# Interface mutations in a minibinder against a ribosomal subunit interface protein

The target is a ribosomal subunit interface protein from Pseudomonadota. The site consists mainly of β-strands rich in polar and charged residues, together with adjoining loops.

Target sequence: MQIQLNTDRNIHGDDRMAEIARGIVTAGLGSLAGRLTRVEVHLQDVNGHKGGPDDIRCAMEARPEGLQPLSVTETAASVEAALKGATAKLRRVLESTFGKHDTRHPH

Starting minibinder, 93 residues: MTKAEKLKEALKEGLLEIGVSEEKAEQYLSSEIAMNYFADIFEKAKRDGDKEQEENLVKNIMSWLSNRAEDAGERFTPEQKEKFMEFMRRLFQ

Folding the sequences together gives this model.
Amino acid sequence: MQIQLNTDRNIHGDDRMAEIARGIVTAGLGSLAGRLTRVEVHLQDVNGHKGGPDDIRCAMEARPEGLQPLSVTETAASVEAALKGATAKLRRVLESTFGKHDTRHPH
Amino acid sequence: MTKAEKLKEALKEGLLEIGVSEEKAEQYLSSEIAMNYFADIFEKAKRDGDKEQEENLVKNIMSWLSNRAEDAGERFTPEQKEKFMEFMRRLFQ
Repeated sequence: MQIQLNTDRNIHGDDRMAEIARGIVTAGLGSLAGRLTRVEVHLQDVNGHKGGPDDIRCAMEARPEGLQPLSVTETAASVEAALKGATAKLRRVLESTFGKHDTRHPH
Repeated sequence: MTKAEKLKEALKEGLLEIGVSEEKAEQYLSSEIAMNYFADIFEKAKRDGDKEQEENLVKNIMSWLSNRAEDAGERFTPEQKEKFMEFMRRLFQ
């Protein structure tokens, strides 16, 4: 599973941030990570109507092997919270998707 | 047209100019979530004259496209990368 991280300039997107993001995503997906070819992670400090760093948006696009891409978004007060929240959403969507494709019988 | 559609068309034009086929350009740019993300940053950076964000976006889009090309078994040459990055910088002018 390859992880690509994109950040706007208000978020430090250095090698350390990339390692933190990889760790969070890998830990949150667990064994499901082995069924993905790529996860693209897009981080933005969204200056909403209130402004400030409380609006971190994380958008993730996952590419399961042999399936259409899946995407989720999460907004949180910090980069780590946004990453963890988006990963949890992605896991739930992947579990649902793989449950449908892994079963050879009706629910 | 949405800002994401406008940016996608501009990026497609730049890819065609550096010799990427229309089919491959469409394939590399096929992500609604990524195009929305890049387009929002593009418009804010241009509106605000934020030169650091403009350059950051140019590098991020180039890296993103390079990774998508590699997934399809393709590599941009250094010359193609430089030409495409310069094309993107002109979009802010």

All structures are computer models, and the effects on binding are predicted from them rather than measured. Each variant carries mutations in the binder and is compared with the reference, the best design up to that point.

## Contacts around target Glu61 and Arg63

The first variant is Q53Y+R68K. Binder Gln53 rests against target Asp8 and Arg9 and hydrogen-bonds to the Arg9 backbone, while binder Arg68 forms salt bridges with target Glu40 and Glu61. The modelled interface deteriorates sharply. The binder can no longer be placed reliably, so neither mutation can be singled out.

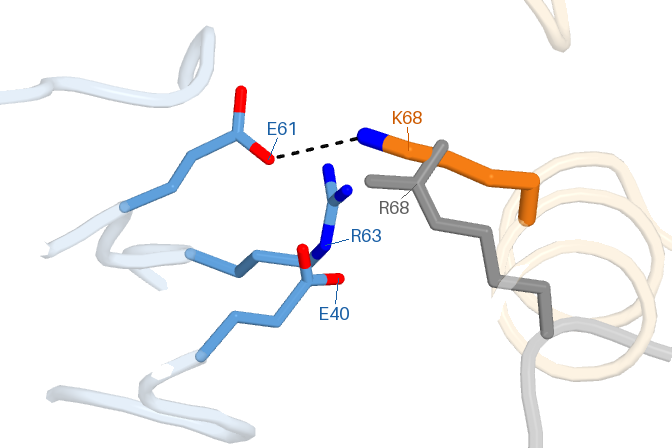
R68K near target Glu40, Glu61 and Arg63, with the old side chain gray, the new one orange and target residues blue. Throughout, dashed lines are the polar contacts of just the one model drawn; the text follows the consensus of the predictions, so the two can differ.

In S31D+A34M, the original Ser31 hydrogen-bonds to target Glu61, and Ala34 on binder helix 3 only grazes target His42. The pair is predicted to improve binding and is carried forward. In a shifted pose, Asp31 bonds to target Ser71, Met34 lies against target His42, Ala59 and Ser71, and binder Tyr37 trades target Asn6 for Arg57 and Ala59. Fuller coverage of the strands may outweigh placing Asp31 near the like-charged Glu61, although neither mutation is tested alone.

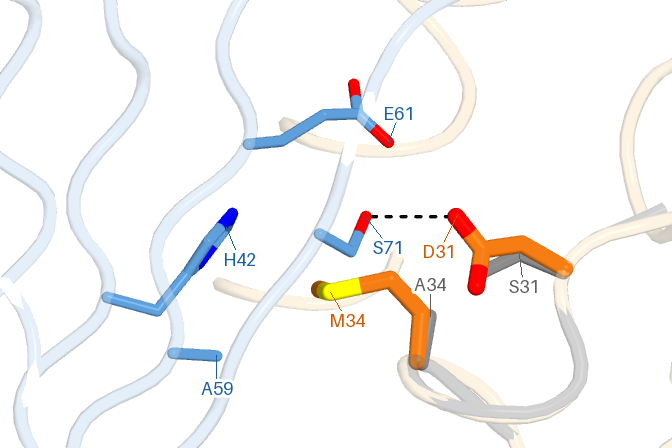
S31D+A34M near target His42, Ala59, Glu61 and Ser71, with the old binder superposed on the new pose.

D71E lengthens a helix 4 aspartate that pairs with target Arg38 and Arg63. The modelled interface deteriorates. Glu71 keeps only the Arg63 salt bridge, suggesting that the longer side chain fits less well between the arginines.

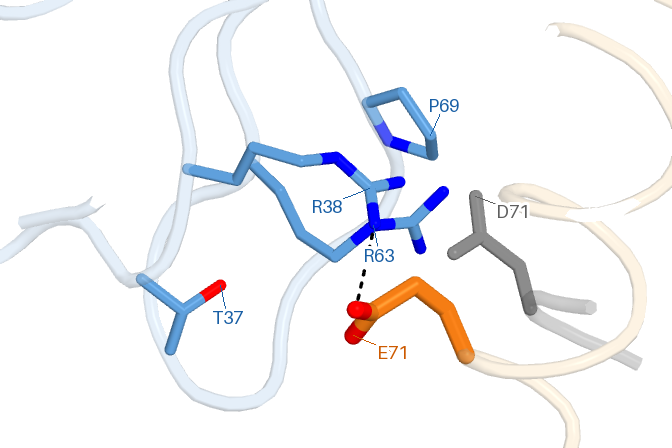
D71E beside target Arg38, Arg63 and Pro69.

D50E+D71N neutralizes that same aspartate and extends binder Asp50, a loop residue in marginal contact with target His49. Together they are predicted to impair binding. Glu50 gains a salt bridge to target Arg9, while Asn71 touches target Arg63 but forms no ion pair. Either mutation, or their combination, could be responsible.

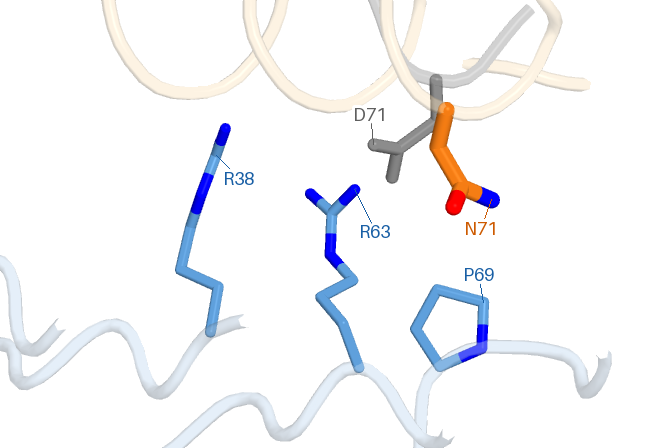
D71N, from D50E+D71N, beside target Arg38, Arg63 and Pro69.

## The helices across the target strands

I41T puts a smaller, polar residue in place of a helix 3 isoleucine that leans on target Gln44. The modelled interface deteriorates markedly. Thr41 hydrogen-bonds to Gln44, and binder Met34 loses target Ser71. The new bond probably cannot replace the nonpolar contact, since both partners must give up bonds to water to form it.

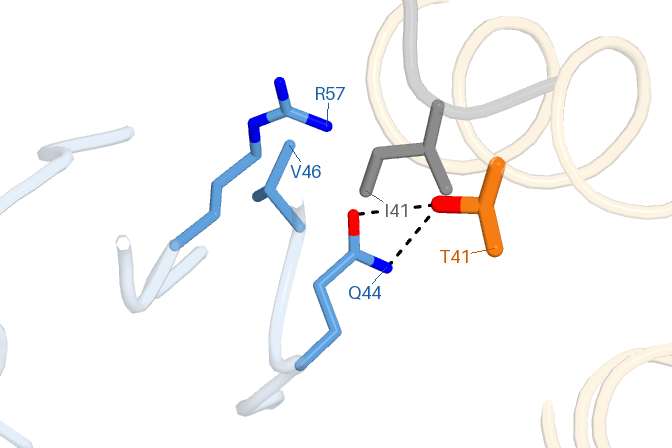
I41T with target Gln44, Val46 and Arg57.

L57H+W64N alters binder Leu57, which has no persistent target contact, and Trp64, which hydrogen-bonds to target Glu61. This variant is predicted to impair binding severely. His57 also lacks a stable partner, and Asn64 bonds to target Glu40 instead. Losing two large hydrophobic side chains may weaken the support of helix 4, but their separate effects are unknown.

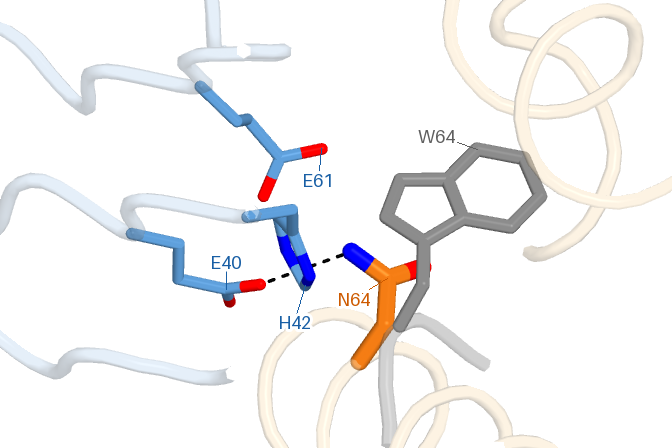
W64N with target Glu40, His42 and Glu61.

I33M+E52A replaces binder Ile33, which sits against target Ser71 and Val72, and binder Glu52, which brushes target Arg9. The modelled interface deteriorates. Met33 extends to target Thr73 and Ala52 contacts Arg9, so the contacts do not explain the result.

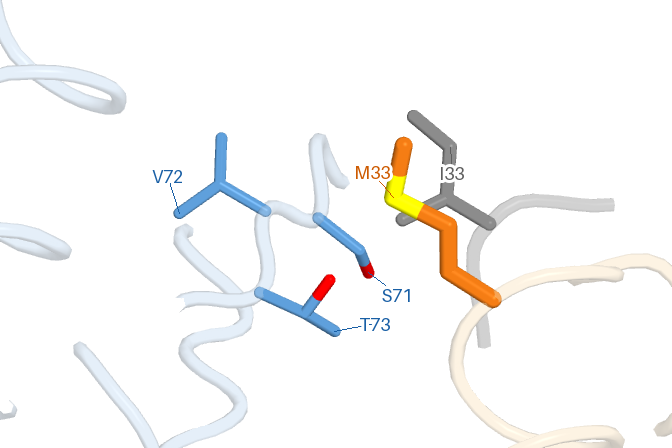
I33M along target Ser71, Val72 and Thr73.

Y37L removes a helix 3 aromatic ring that covers target His42, Arg57 and Ala59. The mutation is predicted to impair binding. Leu37 reaches only His42, and binder Met34 loses target Ala59 and Ser71. Despite new hydrogen bonds farther along the helix, leucine seems too small to span this patch.

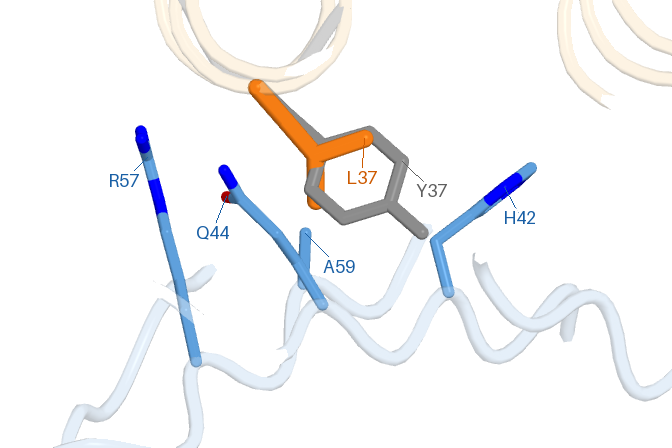
Y37L near target His42, Gln44, Arg57 and Ala59, with the old binder superposed on the new pose.

## The periphery and the polar contacts

E17K reverses the charge of a helix 1 residue with no lasting target contact. The modelled interface improves, and this variant becomes the reference. Lys17 also stays clear of the target, but binder Tyr37 and Lys44 gain hydrogen bonds to the backbones of target Leu43 and Val46, and binder Asp40 gains one to target Gln44. The effect is presumably indirect, perhaps through overall charge or helix positioning.

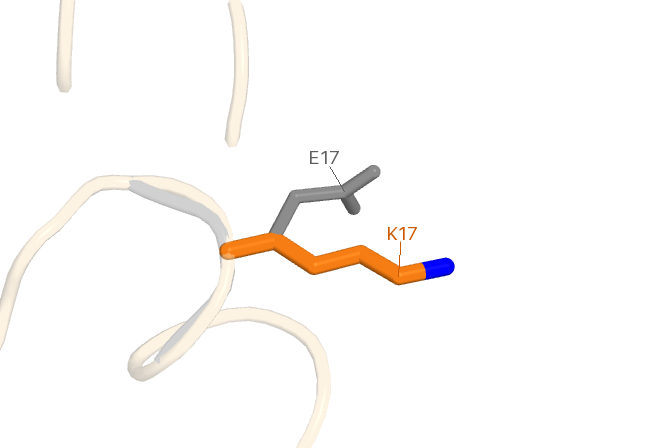
E17K, with the old binder superposed on the new pose and no target residue near enough to draw.

N67A trims a helix 4 asparagine that hydrogen-bonds to target Gln4 and Glu40 and touches target Arg38. The modelled interface deteriorates greatly. Ala67 scarcely reaches the target, and the lost amide bonds apparently matter more than new contacts made by binder Ser63 and Glu70.

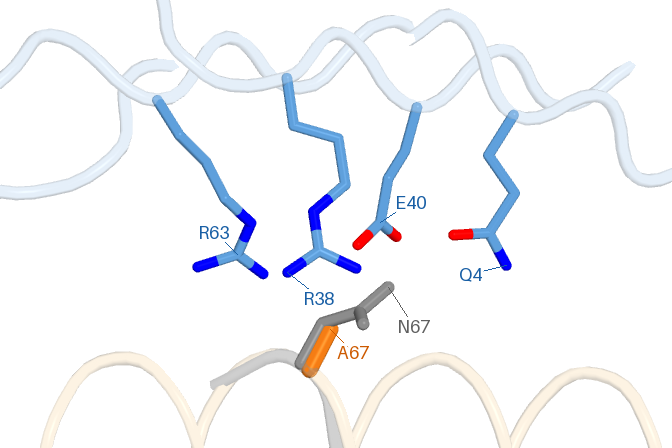
N67A among target Gln4, Arg38, Glu40 and Arg63.

Before I33K+D40S, binder Ile33 lines target Ser71 through Thr73, and binder Asp40 bonds to target Gln44 and pairs with Arg57. The combination is predicted to impair binding. Lys33 bonds to the Ser71 backbone, Ser40 bonds to Gln44 and Arg57, and binder Lys44 releases target Val46. Lost nonpolar contact and the lost charge pair may both contribute.

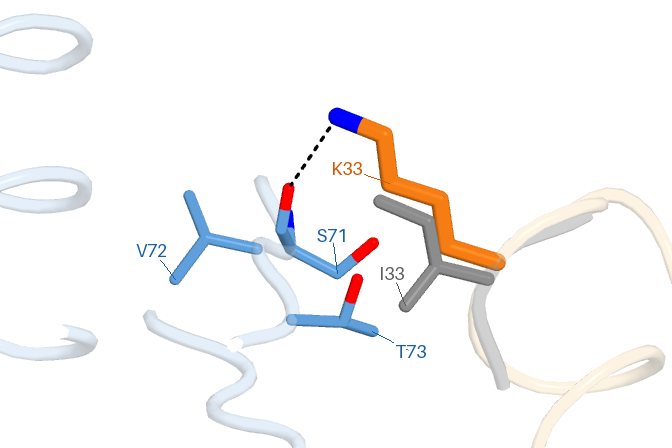
I33K along target Ser71, Val72 and Thr73.

## The target's first strand and adjoining loop

N56L replaces a helix 4 asparagine that hydrogen-bonds to the backbone of target Thr7. It is predicted to improve binding and joins the reference. Leu56 gives up that bond and settles against target Asp8 and Arg9, probably benefiting from the nonpolar portions of these charged residues.

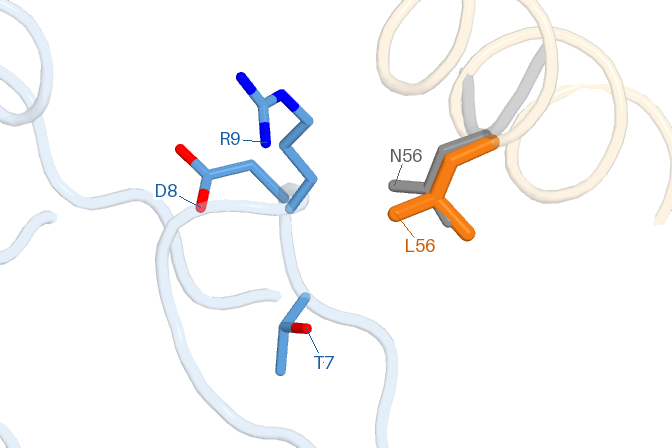
N56L beside target Thr7, Asp8 and Arg9.

N60L makes the same substitution one turn along, where binder Asn60 touches target Asn6 and bonds to the Thr7 backbone. The modelled interface deteriorates sharply. Leu60 retains Asn6 but gains no partner, and binder Met34 and Asn67 each lose some contact. With Leu56 already present, this mutation may remove the remaining polar anchor to Thr7.

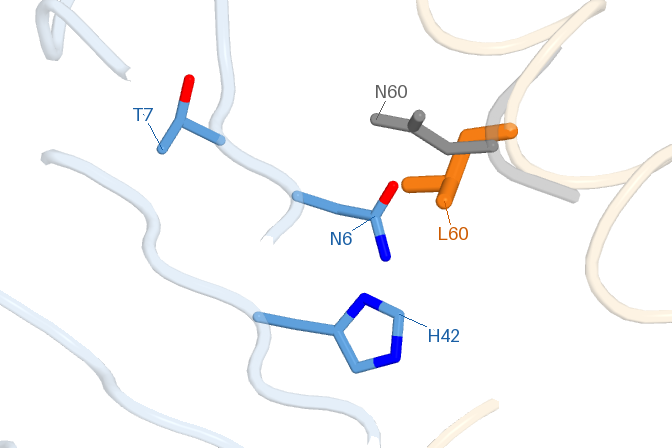
N60L beside target Asn6, Thr7 and His42.

## Charged residues on the strands

D71N, now alone, removes the charge that pairs with target Arg38 and Arg63 but also lies near target Glu61. Predicted binding is essentially unchanged, and the reference keeps Asp71. Asn71 hydrogen-bonds to Arg63 and touches target Pro69, while binder Glu70 takes over the Arg38 salt bridge, which plausibly compensates. This casts suspicion on D50E in the earlier pair, although the reference has since changed.

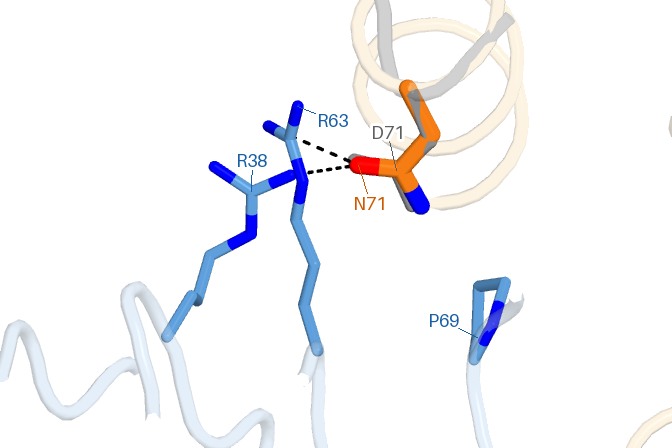
D71N beside target Arg38, Arg63 and Pro69.

D40K reverses the charge of the binder aspartate bonded to target Gln44. The modelled interface deteriorates. Lys40 loses that bond and lies against target Arg57, where repulsion is likely. As in the variant containing D40S, binder Lys44 loses its hold on target Val46.

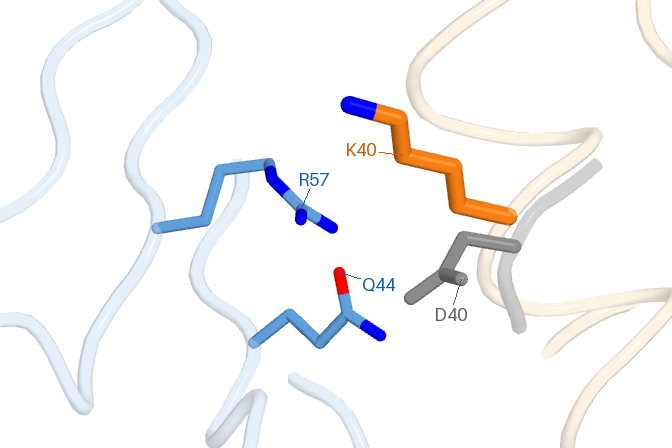
D40K with target Gln44 and Arg57.

R68F substitutes an aromatic ring for the binder arginine paired with target Glu61. It is predicted to impair binding strongly. Phe68 contacts target Pro69, apparently a poor exchange for the salt bridge. The earlier lysine came with Q53Y, so whether another positive residue would serve remains open.

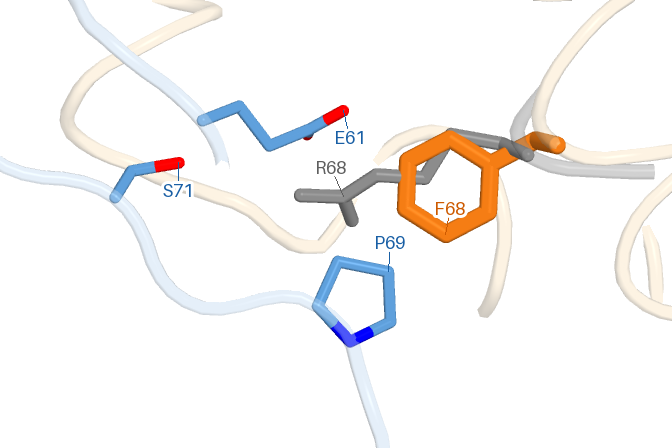
R68F with target Glu61, Pro69 and Ser71.

## The whole interface

The best design overall is E17K+S31D+A34M+N56L. Its interface is modelled with confidence, and its predicted binding is far better than that of the starting design.

Final sequence: MTKAEKLKEALKEGLLKIGVSEEKAEQYLSDEIMMNYFADIFEKAKRDGDKEQEELLVKNIMSWLSNRAEDAGERFTPEQKEKFMEFMRRLFQ

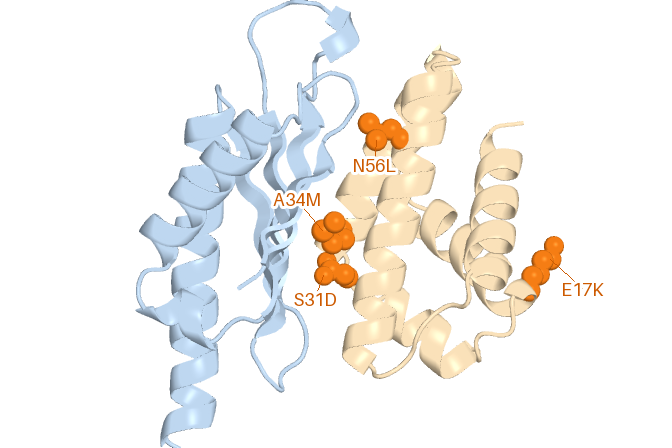
The final complex, with the target pale blue, the binder pale orange and side chains that differ from the start as orange spheres.

On binder helix 3, the predictions favor substantial nonpolar or aromatic side chains: Tyr37 over target His42, Arg57 and Ala59, and Ile41 against target Gln44. Binder Ile33, Met34 and the loop residue Asp31 are supported only by paired mutations. Aspartate suits binder position 40, near target Gln44 and Arg57, and lysine is preferred to glutamate at the distant position 17.

On helix 4, they favor Leu56 against the target loop, the Asn60 amide at the target Thr7 backbone, the Asn67 amide at target Gln4 and Glu40, and the positive Arg68 opposite target Glu61. Binder position 71 accepts aspartate or asparagine more readily than glutamate. Binder Gln53, Leu57 and Trp64 appear worth keeping, though none is tested alone.

The predictions argue against shrinking binder Tyr37 or Ile41, placing a positive charge beside target Arg57, and replacing the polar anchors at binder positions 60, 67 and 68 with nonpolar side chains.